# Tuning a nanobody against a Tolumonas sigma 54 modulation protein

The starting design was a 121-residue nanobody (VHH), modelled against a mostly strand-based surface of sigma 54 modulation protein/ribosomal protein S30EA from Tolumonas.

Target sequence: MLIEITSKIIDVTPSIREYVVSKFEKLERMQVPMISPHVYVGKEGERYVIEAKIQIPFGKLFAEAEHEDLHAAINALEQKLERQIIRHIHRPDARRHRDVQRQNSMTAMF

Starting nanobody: QVQLVESGGGLVQAGGSLRLSCAASGFNIDDSRQAWYRQAPGKEREWVAAISRDNGSLRYADSVKGRFTISRDNAKNTVYLQMNSLKPEDTAVYYCNVRIWGSDGRWGDYWGQGTQVTVSA

Here is the predicted structure of the unmutated complex.
Amino acid sequence: MLIEITSKIIDVTPSIREYVVSKFEKLERMQVPMISPHVYVGKEGERYVIEAKIQIPFGKLFAEAEHEDLHAAINALEQKLERQIIRHIHRPDARRHRDVQRQNSMTAMF
Amino acid sequence: QVQLVESGGGLVQAGGSLRLSCAASGFNIDDSRQAWYRQAPGKEREWVAAISRDNGSLRYADSVKGRFTISRDNAKNTVYLQMNSLKPEDTAVYYCNVRIWGSDGRWGDYWGQGTQVTVSA
């Protein structure tokens, strides 16, 4: 899985990259295509700030997390993205339901 | 094109107040993380305050907590730093910073030109 990781305050080591990739592979197993995932790592005082933007079908995911420990910040970010993906999957897809229900459905009349 | 223009710096006596402004153009500031940084002569640039993109939560460096307030006005596309109870150690060039997505889907990390704040004893 290719993830663009940007930082001006840390060297993005292979170890950090692998950790981010492993967390995003958990999200990938939720069967929502992720296009051009991008992660930014920054620091504000003693806390890391990690931000992500991911394109998905029908929108974008954006999340940010903060923690004094970088691995914990990455974990928190993944959890926020997971919750957004869960909401996306369980949200009624009016376009998908409309296609399945066909155009003869009265729900397409609102 | 993204532009950030800071203003409101100046010379003030210790204990005084200043309000810095950062007018943004080329993007909506509510699509970004906004921050203020400062740099005293001979020192590294240090973080001062930030507004989170996700929920608008506010964070401050320990050295300014209780004295400085970061805010924004989305209608004016402007970020503010209200600085109260100023101390000589607050003397620095203050920089506005935003992080946004570029039009090509990459992160944009943008800085203003800076505004000088000088606090006399």

Nothing here was measured: every structure and every outcome is a computed prediction. Numbering is sequential along each chain rather than following an antibody scheme, and all mutations are in the binder.

The binder's Arg33 (CDR1) and Arg59 (CDR2) faced an acidic patch formed by target Glu44, Glu64 and Glu66, with Ser52 hydrogen bonding to Glu64. In CDR3, Arg99 paired with target Glu51, Asp109 paired with target Lys8, and Trp107 lay across target His38, Tyr40 and their neighbors. Each variant was built on the best design so far, the incumbent, and compared with it.

## p.Arg33Tyr, p.Ala50Ile and p.Arg99Phe

The predicted effect of p.Arg33Tyr, p.Ala50Ile and p.Arg99Phe was much weaker binding. No reliable binding arrangement emerged. Both arginines had formed salt bridges to target glutamates, which neutral rings cannot do, while Ala50 in CDR2 had only grazed target Glu44. Lost charge pairing is a plausible cause, though the mutations cannot be separated.

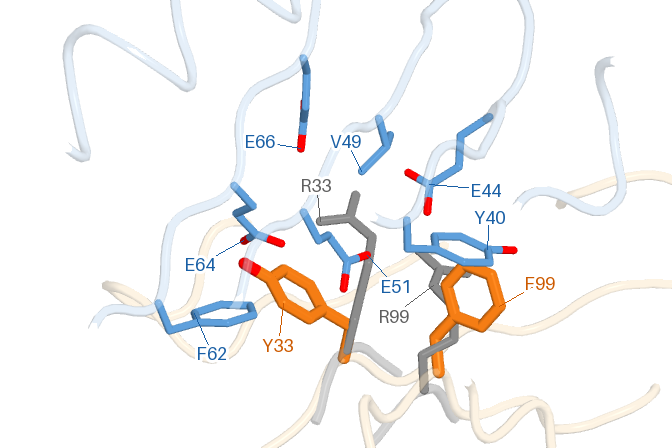
p.Arg33Tyr and p.Arg99Phe laid onto the earlier pose near target Tyr40, Glu44, Glu51 and Glu64, with old side chains gray, new ones orange and target residues blue. Each close-up shows one of several predicted models, with close polar atoms joined by dashes; the text goes by what most predictions agree on, which may be fewer bonds.

## p.Ser52Arg

So here's the deal with p.Ser52Arg: it was predicted to bind worse. Arg52 traded serine's hydrogen bond to target Glu64 for salt bridges with Glu44 and Glu66. Meanwhile, binder Arg33 lost target Glu66, and Arg59 lost its hydrogen bond to the target Glu44 backbone. The new arginine may simply have competed with those already there.

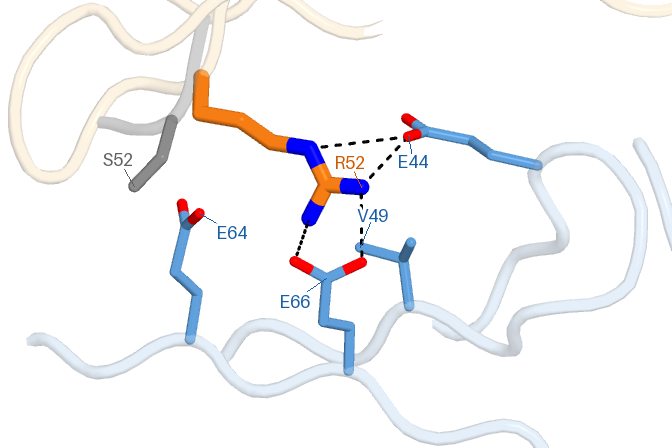
p.Ser52Arg beside target Glu44, Val49, Glu64 and Glu66.

## p.Ser52Val

Variant p.Ser52Val behaved as a compromised binder in the prediction. Valine has no hydroxyl to offer target Glu64 and only brushed it and Glu66. Binder Arg59 also lost its bonds to target Glu44. A greasy side chain seems a poor match for these carboxylates.

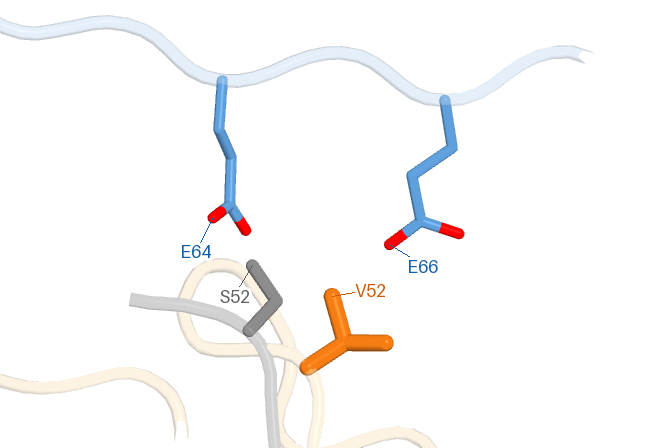
p.Ser52Val beside target Glu64 and Glu66.

## p.Ser52His

The binder was altered by p.Ser52His, and its predicted grip loosened. Histidine rested against target Glu64 but hydrogen bonded to Glu44 instead, and binder Arg33, Trp47 and Arg59 each gave up a contact. All three replacements were larger than serine and lost its bond to Glu64, suggesting that both size and bonding partner mattered.

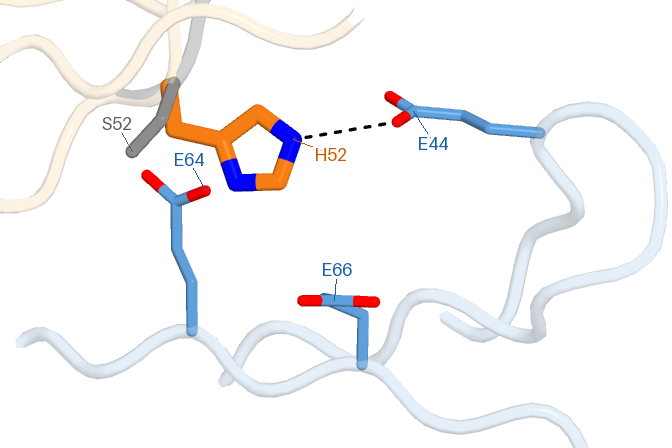
p.Ser52His among target Glu44, Glu64 and Glu66.

## p.Arg33Lys, p.Asp54Ile and p.Arg99Trp

Together, p.Arg33Lys, p.Asp54Ile and p.Arg99Trp were expected to weaken binding greatly. The complex could not be placed with confidence. Lysine kept the charge at 33, but tryptophan could not reproduce Arg99's salt bridge to target Glu51, and isoleucine replaced a polar CDR2 residue lying against target Glu64. Any of these could have contributed.

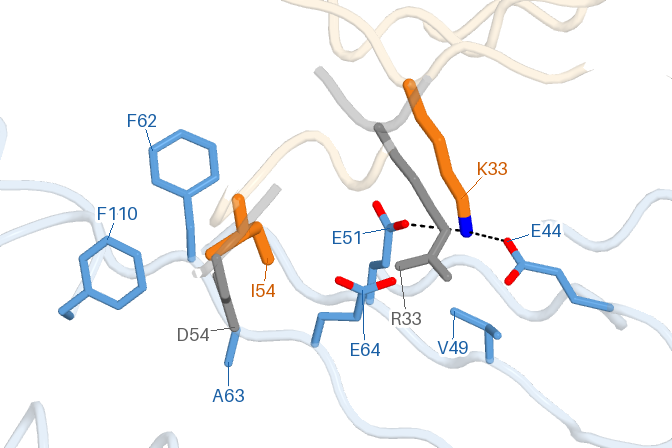
p.Arg33Lys and p.Asp54Ile near target Glu44, Glu51, Phe62 and Glu64.

## p.Arg33Phe, p.Arg99Asp and p.Arg106Lys

Here's the deal with p.Arg33Phe, p.Arg99Asp and p.Arg106Lys: predicted binding was far worse. Again there was no trustworthy pose. In the old arrangement, Asp99 would face the like charge of target Glu51, and Phe33 would leave the acidic patch short of a partner. Arg106 in CDR3 had leaned on target His38, and the effect of its milder swap is unknown.

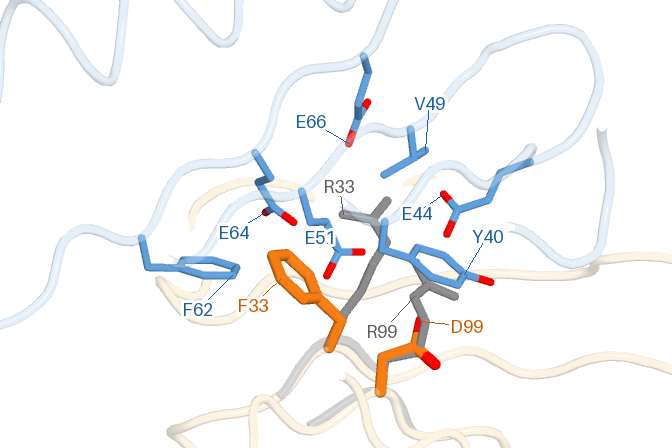
p.Arg33Phe and p.Arg99Asp laid onto the earlier pose near target Tyr40, Glu44, Glu51 and Glu64.

## p.Arg33Lys, p.Arg99Val and p.Trp107Tyr

The variant carrying p.Arg33Lys, p.Arg99Val and p.Trp107Tyr was modelled as a poorer binder. Lys33 still paired with target glutamates, but Val99 made no lasting contact, and Tyr107 kept only target Tyr40 from tryptophan's broad footprint. Binder Arg53 and Asp54 also lost their backbone hydrogen bonds with target Glu64. No single mutation can take the blame.

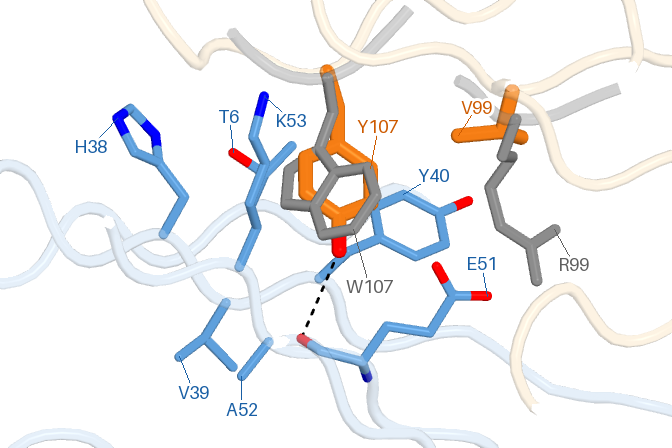
p.Trp107Tyr and p.Arg99Val near target His38, Tyr40, Glu51 and Lys53.

## p.Trp107Val

With p.Trp107Val, the binder's predicted grip tightened. Valine covered less of the target than tryptophan but still touched His38 and Tyr40. Binder Trp101 gained contact with target Tyr40 and Glu51, including a hydrogen bond to Glu51, although Asp109 lost its salt bridge to target Lys8. Removing one bulky ring probably let the other settle in. This variant became the incumbent.

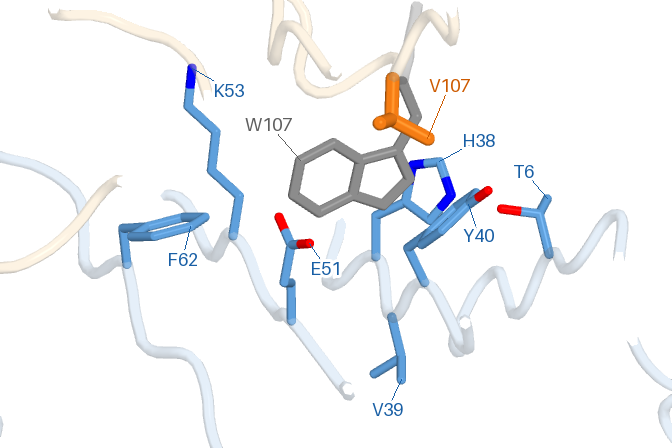
p.Trp107Val near target His38, Tyr40, Glu51, Lys53 and Phe62.

## p.Arg33Gly, p.Ser52Pro and p.Asp109His

The computed result of p.Arg33Gly, p.Ser52Pro and p.Asp109His was far weaker binding. The nanobody adopted a different pose. Gly33 had nothing to replace arginine's salt bridges, Pro52 left target Glu64 and skimmed Phe62, and His109 met target Glu44 where aspartate had bonded to Tyr40. Removing several polar anchors together may have dislodged the original arrangement.

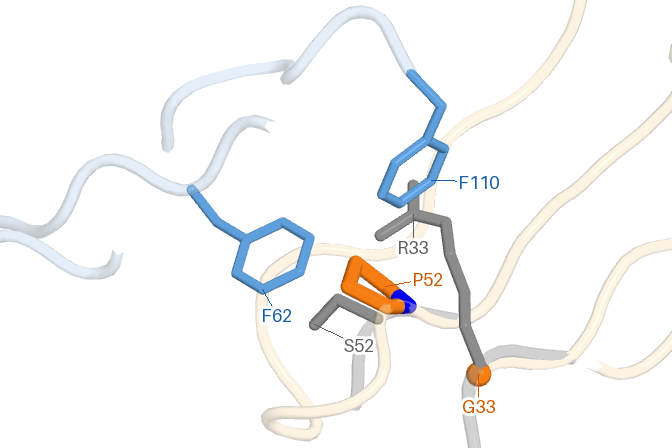
p.Arg33Gly and p.Ser52Pro near target Phe62 and Phe110, with the old binder laid onto the new pose.

## p.Arg53Asn

As for p.Arg53Asn, it was predicted to bind worse. Asparagine at this CDR2 position kept both the contact with target Phe62 and the backbone hydrogen bond to Glu64. Binder Arg33 let go of target Val49 and Glu64, while Arg59 picked up Glu64. The local contacts do not explain the decline.

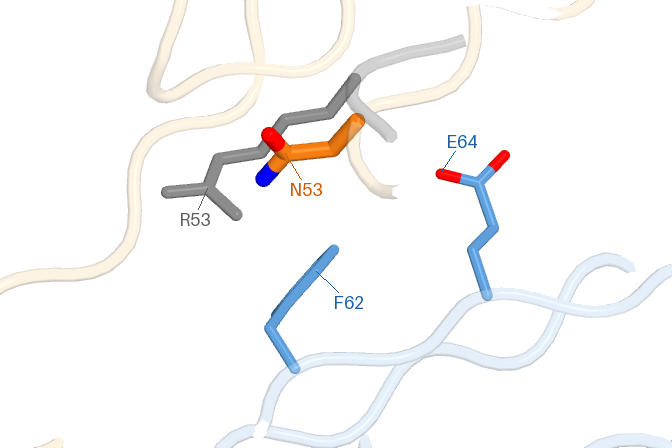
p.Arg53Asn beside target Phe62 and Glu64.

## p.Asn55Asp, p.Arg106Gln and p.Val107Pro

Combining p.Asn55Asp, p.Arg106Gln and p.Val107Pro gave an improved binder in the prediction. Position 55 in CDR2 made no persistent target contact before or after. Gln106 hydrogen bonded to target Glu4, whereas arginine had only skirted His38, and Pro107 kept valine's contacts with target His38 and Tyr40. Binder Asp109 regained target Lys8, and Arg59 took over the salt bridge to target Glu64 from Arg33.

The new hydrogen bond and a loop stiffened by proline are both plausible contributors, but neither was isolated. All three mutations were carried forward into the new incumbent.

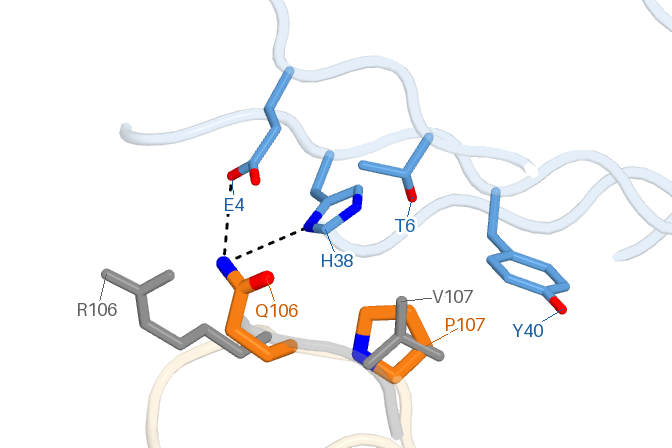
p.Val107Pro and p.Arg106Gln near target Glu4, Thr6, His38 and Tyr40.

## p.Pro107Leu

The binder was changed by p.Pro107Leu, which loosened its modelled hold. Leucine touched target Tyr40 but no longer His38, and binder Trp101 lost its hydrogen bond to target Glu51. That fits the idea that a compact residue at 107 leaves Trp101 room to sit well.

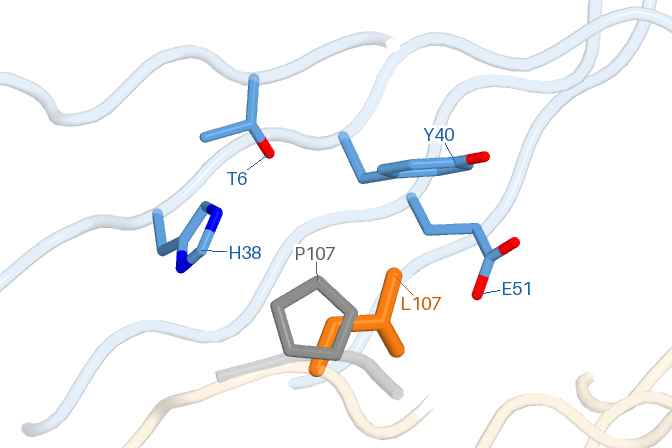
p.Pro107Leu near target Thr6, His38, Tyr40 and Glu51.

## p.Gly102Tyr

The predicted effect of p.Gly102Tyr was weaker binding. This CDR3 position kept its backbone hydrogen bond to target Lys53, and the ring added no contact. Binder Ser103 and Gln106 gained contacts, but Pro107 slipped off target His38. Glycine may allow a loop shape that tyrosine disturbs.

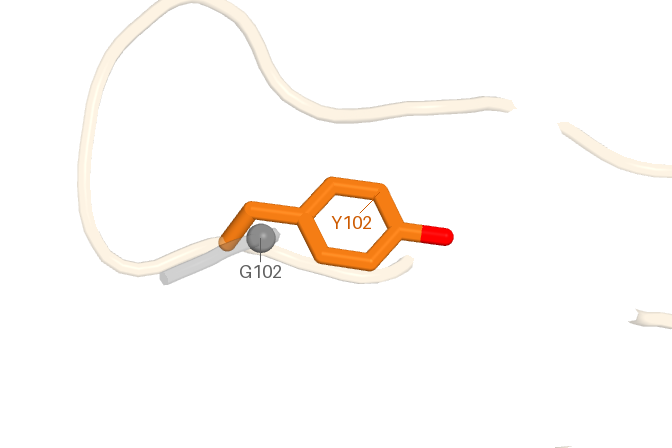
p.Gly102Tyr, with no target residue close enough to be drawn.

## p.Arg53Asn

Here's the deal with p.Arg53Asn on this incumbent: it was predicted to bind better. Asn53 stayed against target Phe62 and lost the backbone hydrogen bond to Glu64, which hardly explains a gain. The same mutation had hurt before positions 55, 106 and 107 changed, so its effect evidently depended on the background. This variant became the incumbent.

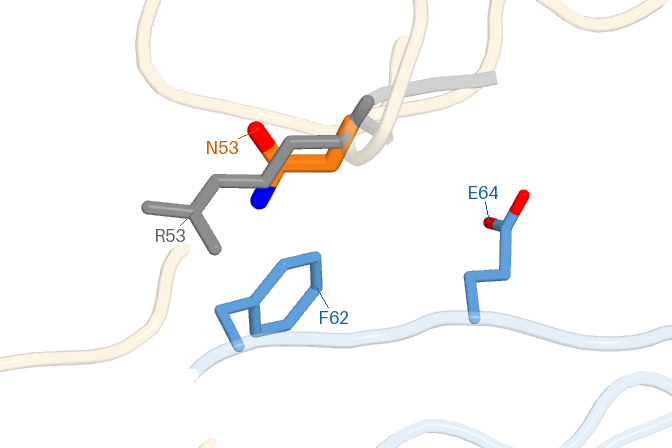
p.Arg53Asn next to target Phe62 and Glu64.

## p.Asp54Gly

Variant p.Asp54Gly behaved as a severely compromised binder in the model. In the incumbent, Asp54 nestled against target Ala63 and Glu64, hydrogen bonded to the Glu64 backbone and formed a salt bridge with Lys80 on a target helix. Glycine lost all of this and merely grazed target Phe62. Although aspartate looks misplaced beside a glutamate, the backbone and lysine apparently gave it good partners.

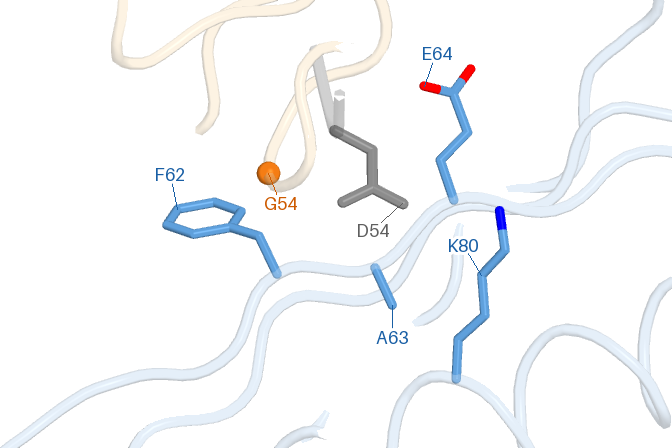
p.Asp54Gly near target Phe62, Ala63, Glu64 and Lys80.

## p.Arg99Trp

The binder was altered by p.Arg99Trp, and its predicted grip loosened sharply. Tryptophan spread over target Tyr40, Gly42, Val49 and Glu51, but the salt bridge to Glu51 was gone, and binder Asp54 lost touch with target Ala63. The extra surface contact apparently could not make up for the missing charge pair.

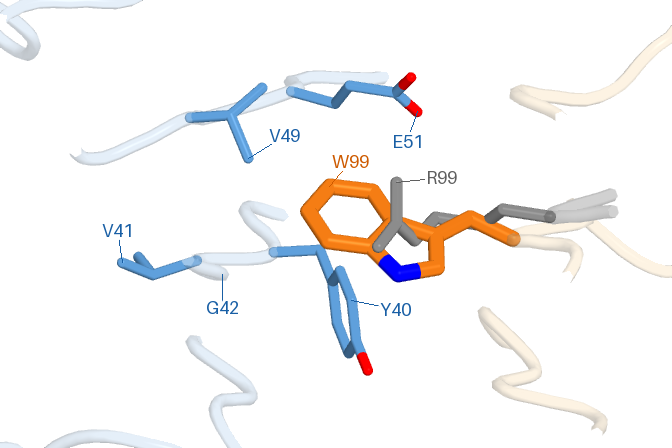
p.Arg99Trp near target Tyr40, Gly42, Val49 and Glu51.

## p.Asn53Phe, p.Asp54Gly and p.Arg99Lys

Taken together, p.Asn53Phe, p.Asp54Gly and p.Arg99Lys were predicted to give much weaker binding. Modelling found no dependable pose. Since p.Asp54Gly had been very damaging alone, it may account for this result. That leaves open whether Phe53 could suit target Phe62, or Lys99 could pair with target Glu51.

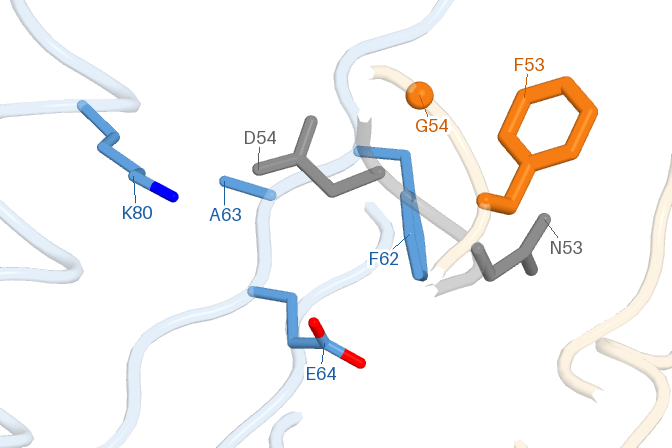
p.Asp54Gly and p.Asn53Phe laid onto the earlier pose near target Phe62, Ala63, Glu64 and Lys80.

## p.Gly105Asp

With p.Gly105Asp, predicted binding stayed about the same. Aspartate kept this CDR3 position's backbone hydrogen bond to target His38, adding a salt bridge to Lys53 and a hydrogen bond to Gln55. The cost of stripping water from those groups may have offset the gain. The incumbent kept its glycine.

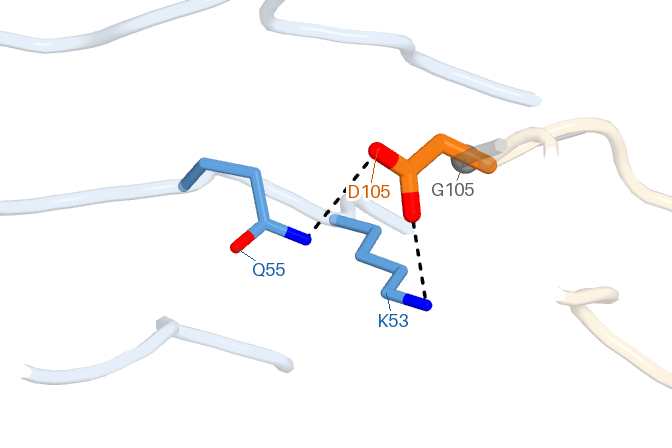
p.Gly105Asp beside target Lys53 and Gln55.

## The final design

The best design overall carried p.Arg53Asn, p.Asn55Asp, p.Arg106Gln and p.Trp107Pro. It was predicted to bind far better than the start, with a confidently modelled interface.

Final nanobody: QVQLVESGGGLVQAGGSLRLSCAASGFNIDDSRQAWYRQAPGKEREWVAAISNDDGSLRYADSVKGRFTISRDNAKNTVYLQMNSLKPEDTAVYYCNVRIWGSDGQPGDYWGQGTQVTVSA

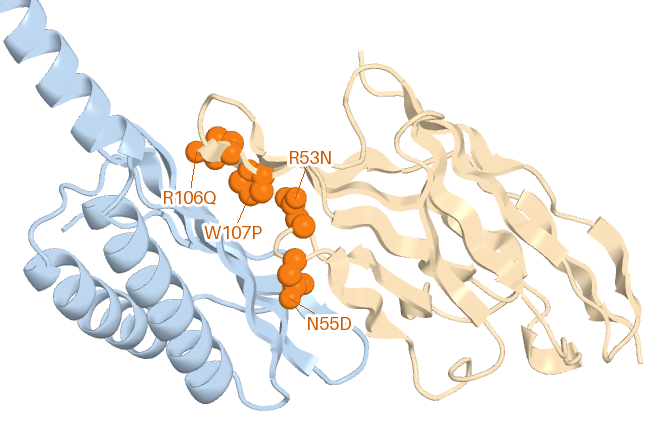
The whole final complex, with the target pale blue, the binder pale orange and side chains that differ from the start as orange spheres.

## What this target wants from a binder

The predictions favor positive charges facing the target's glutamates: binder Arg33 at Glu44, Arg59 at Glu44 and Glu64, and Arg99 at Glu51. The evidence is most direct for Arg99, since Arg33 was changed only in combinations and Arg59 never was. In CDR2, they favor a small hydroxyl at 52 for target Glu64, and aspartate at 54 to reach target Lys80 and the Glu64 backbone. Asparagine at 53 helped only in the later background.

In CDR3, they favor Trp101 spread across target His38, Tyr40, Glu51, Lys53 and Phe62, supported by a compact proline or valine at 107. Binder Gln106 and Asp109 supply polar contacts to target Glu4 and Lys8, though their individual worth was not tested.

The predictions argue against enlarging Ser52, putting tyrosine at 102 or a long side chain at 107, removing the Asp54 side chain, and trading Arg99's charge for an aromatic ring. On this surface, added contacts were a poor guide to predicted binding, and what a mutation did to its neighbors often seemed to matter as much.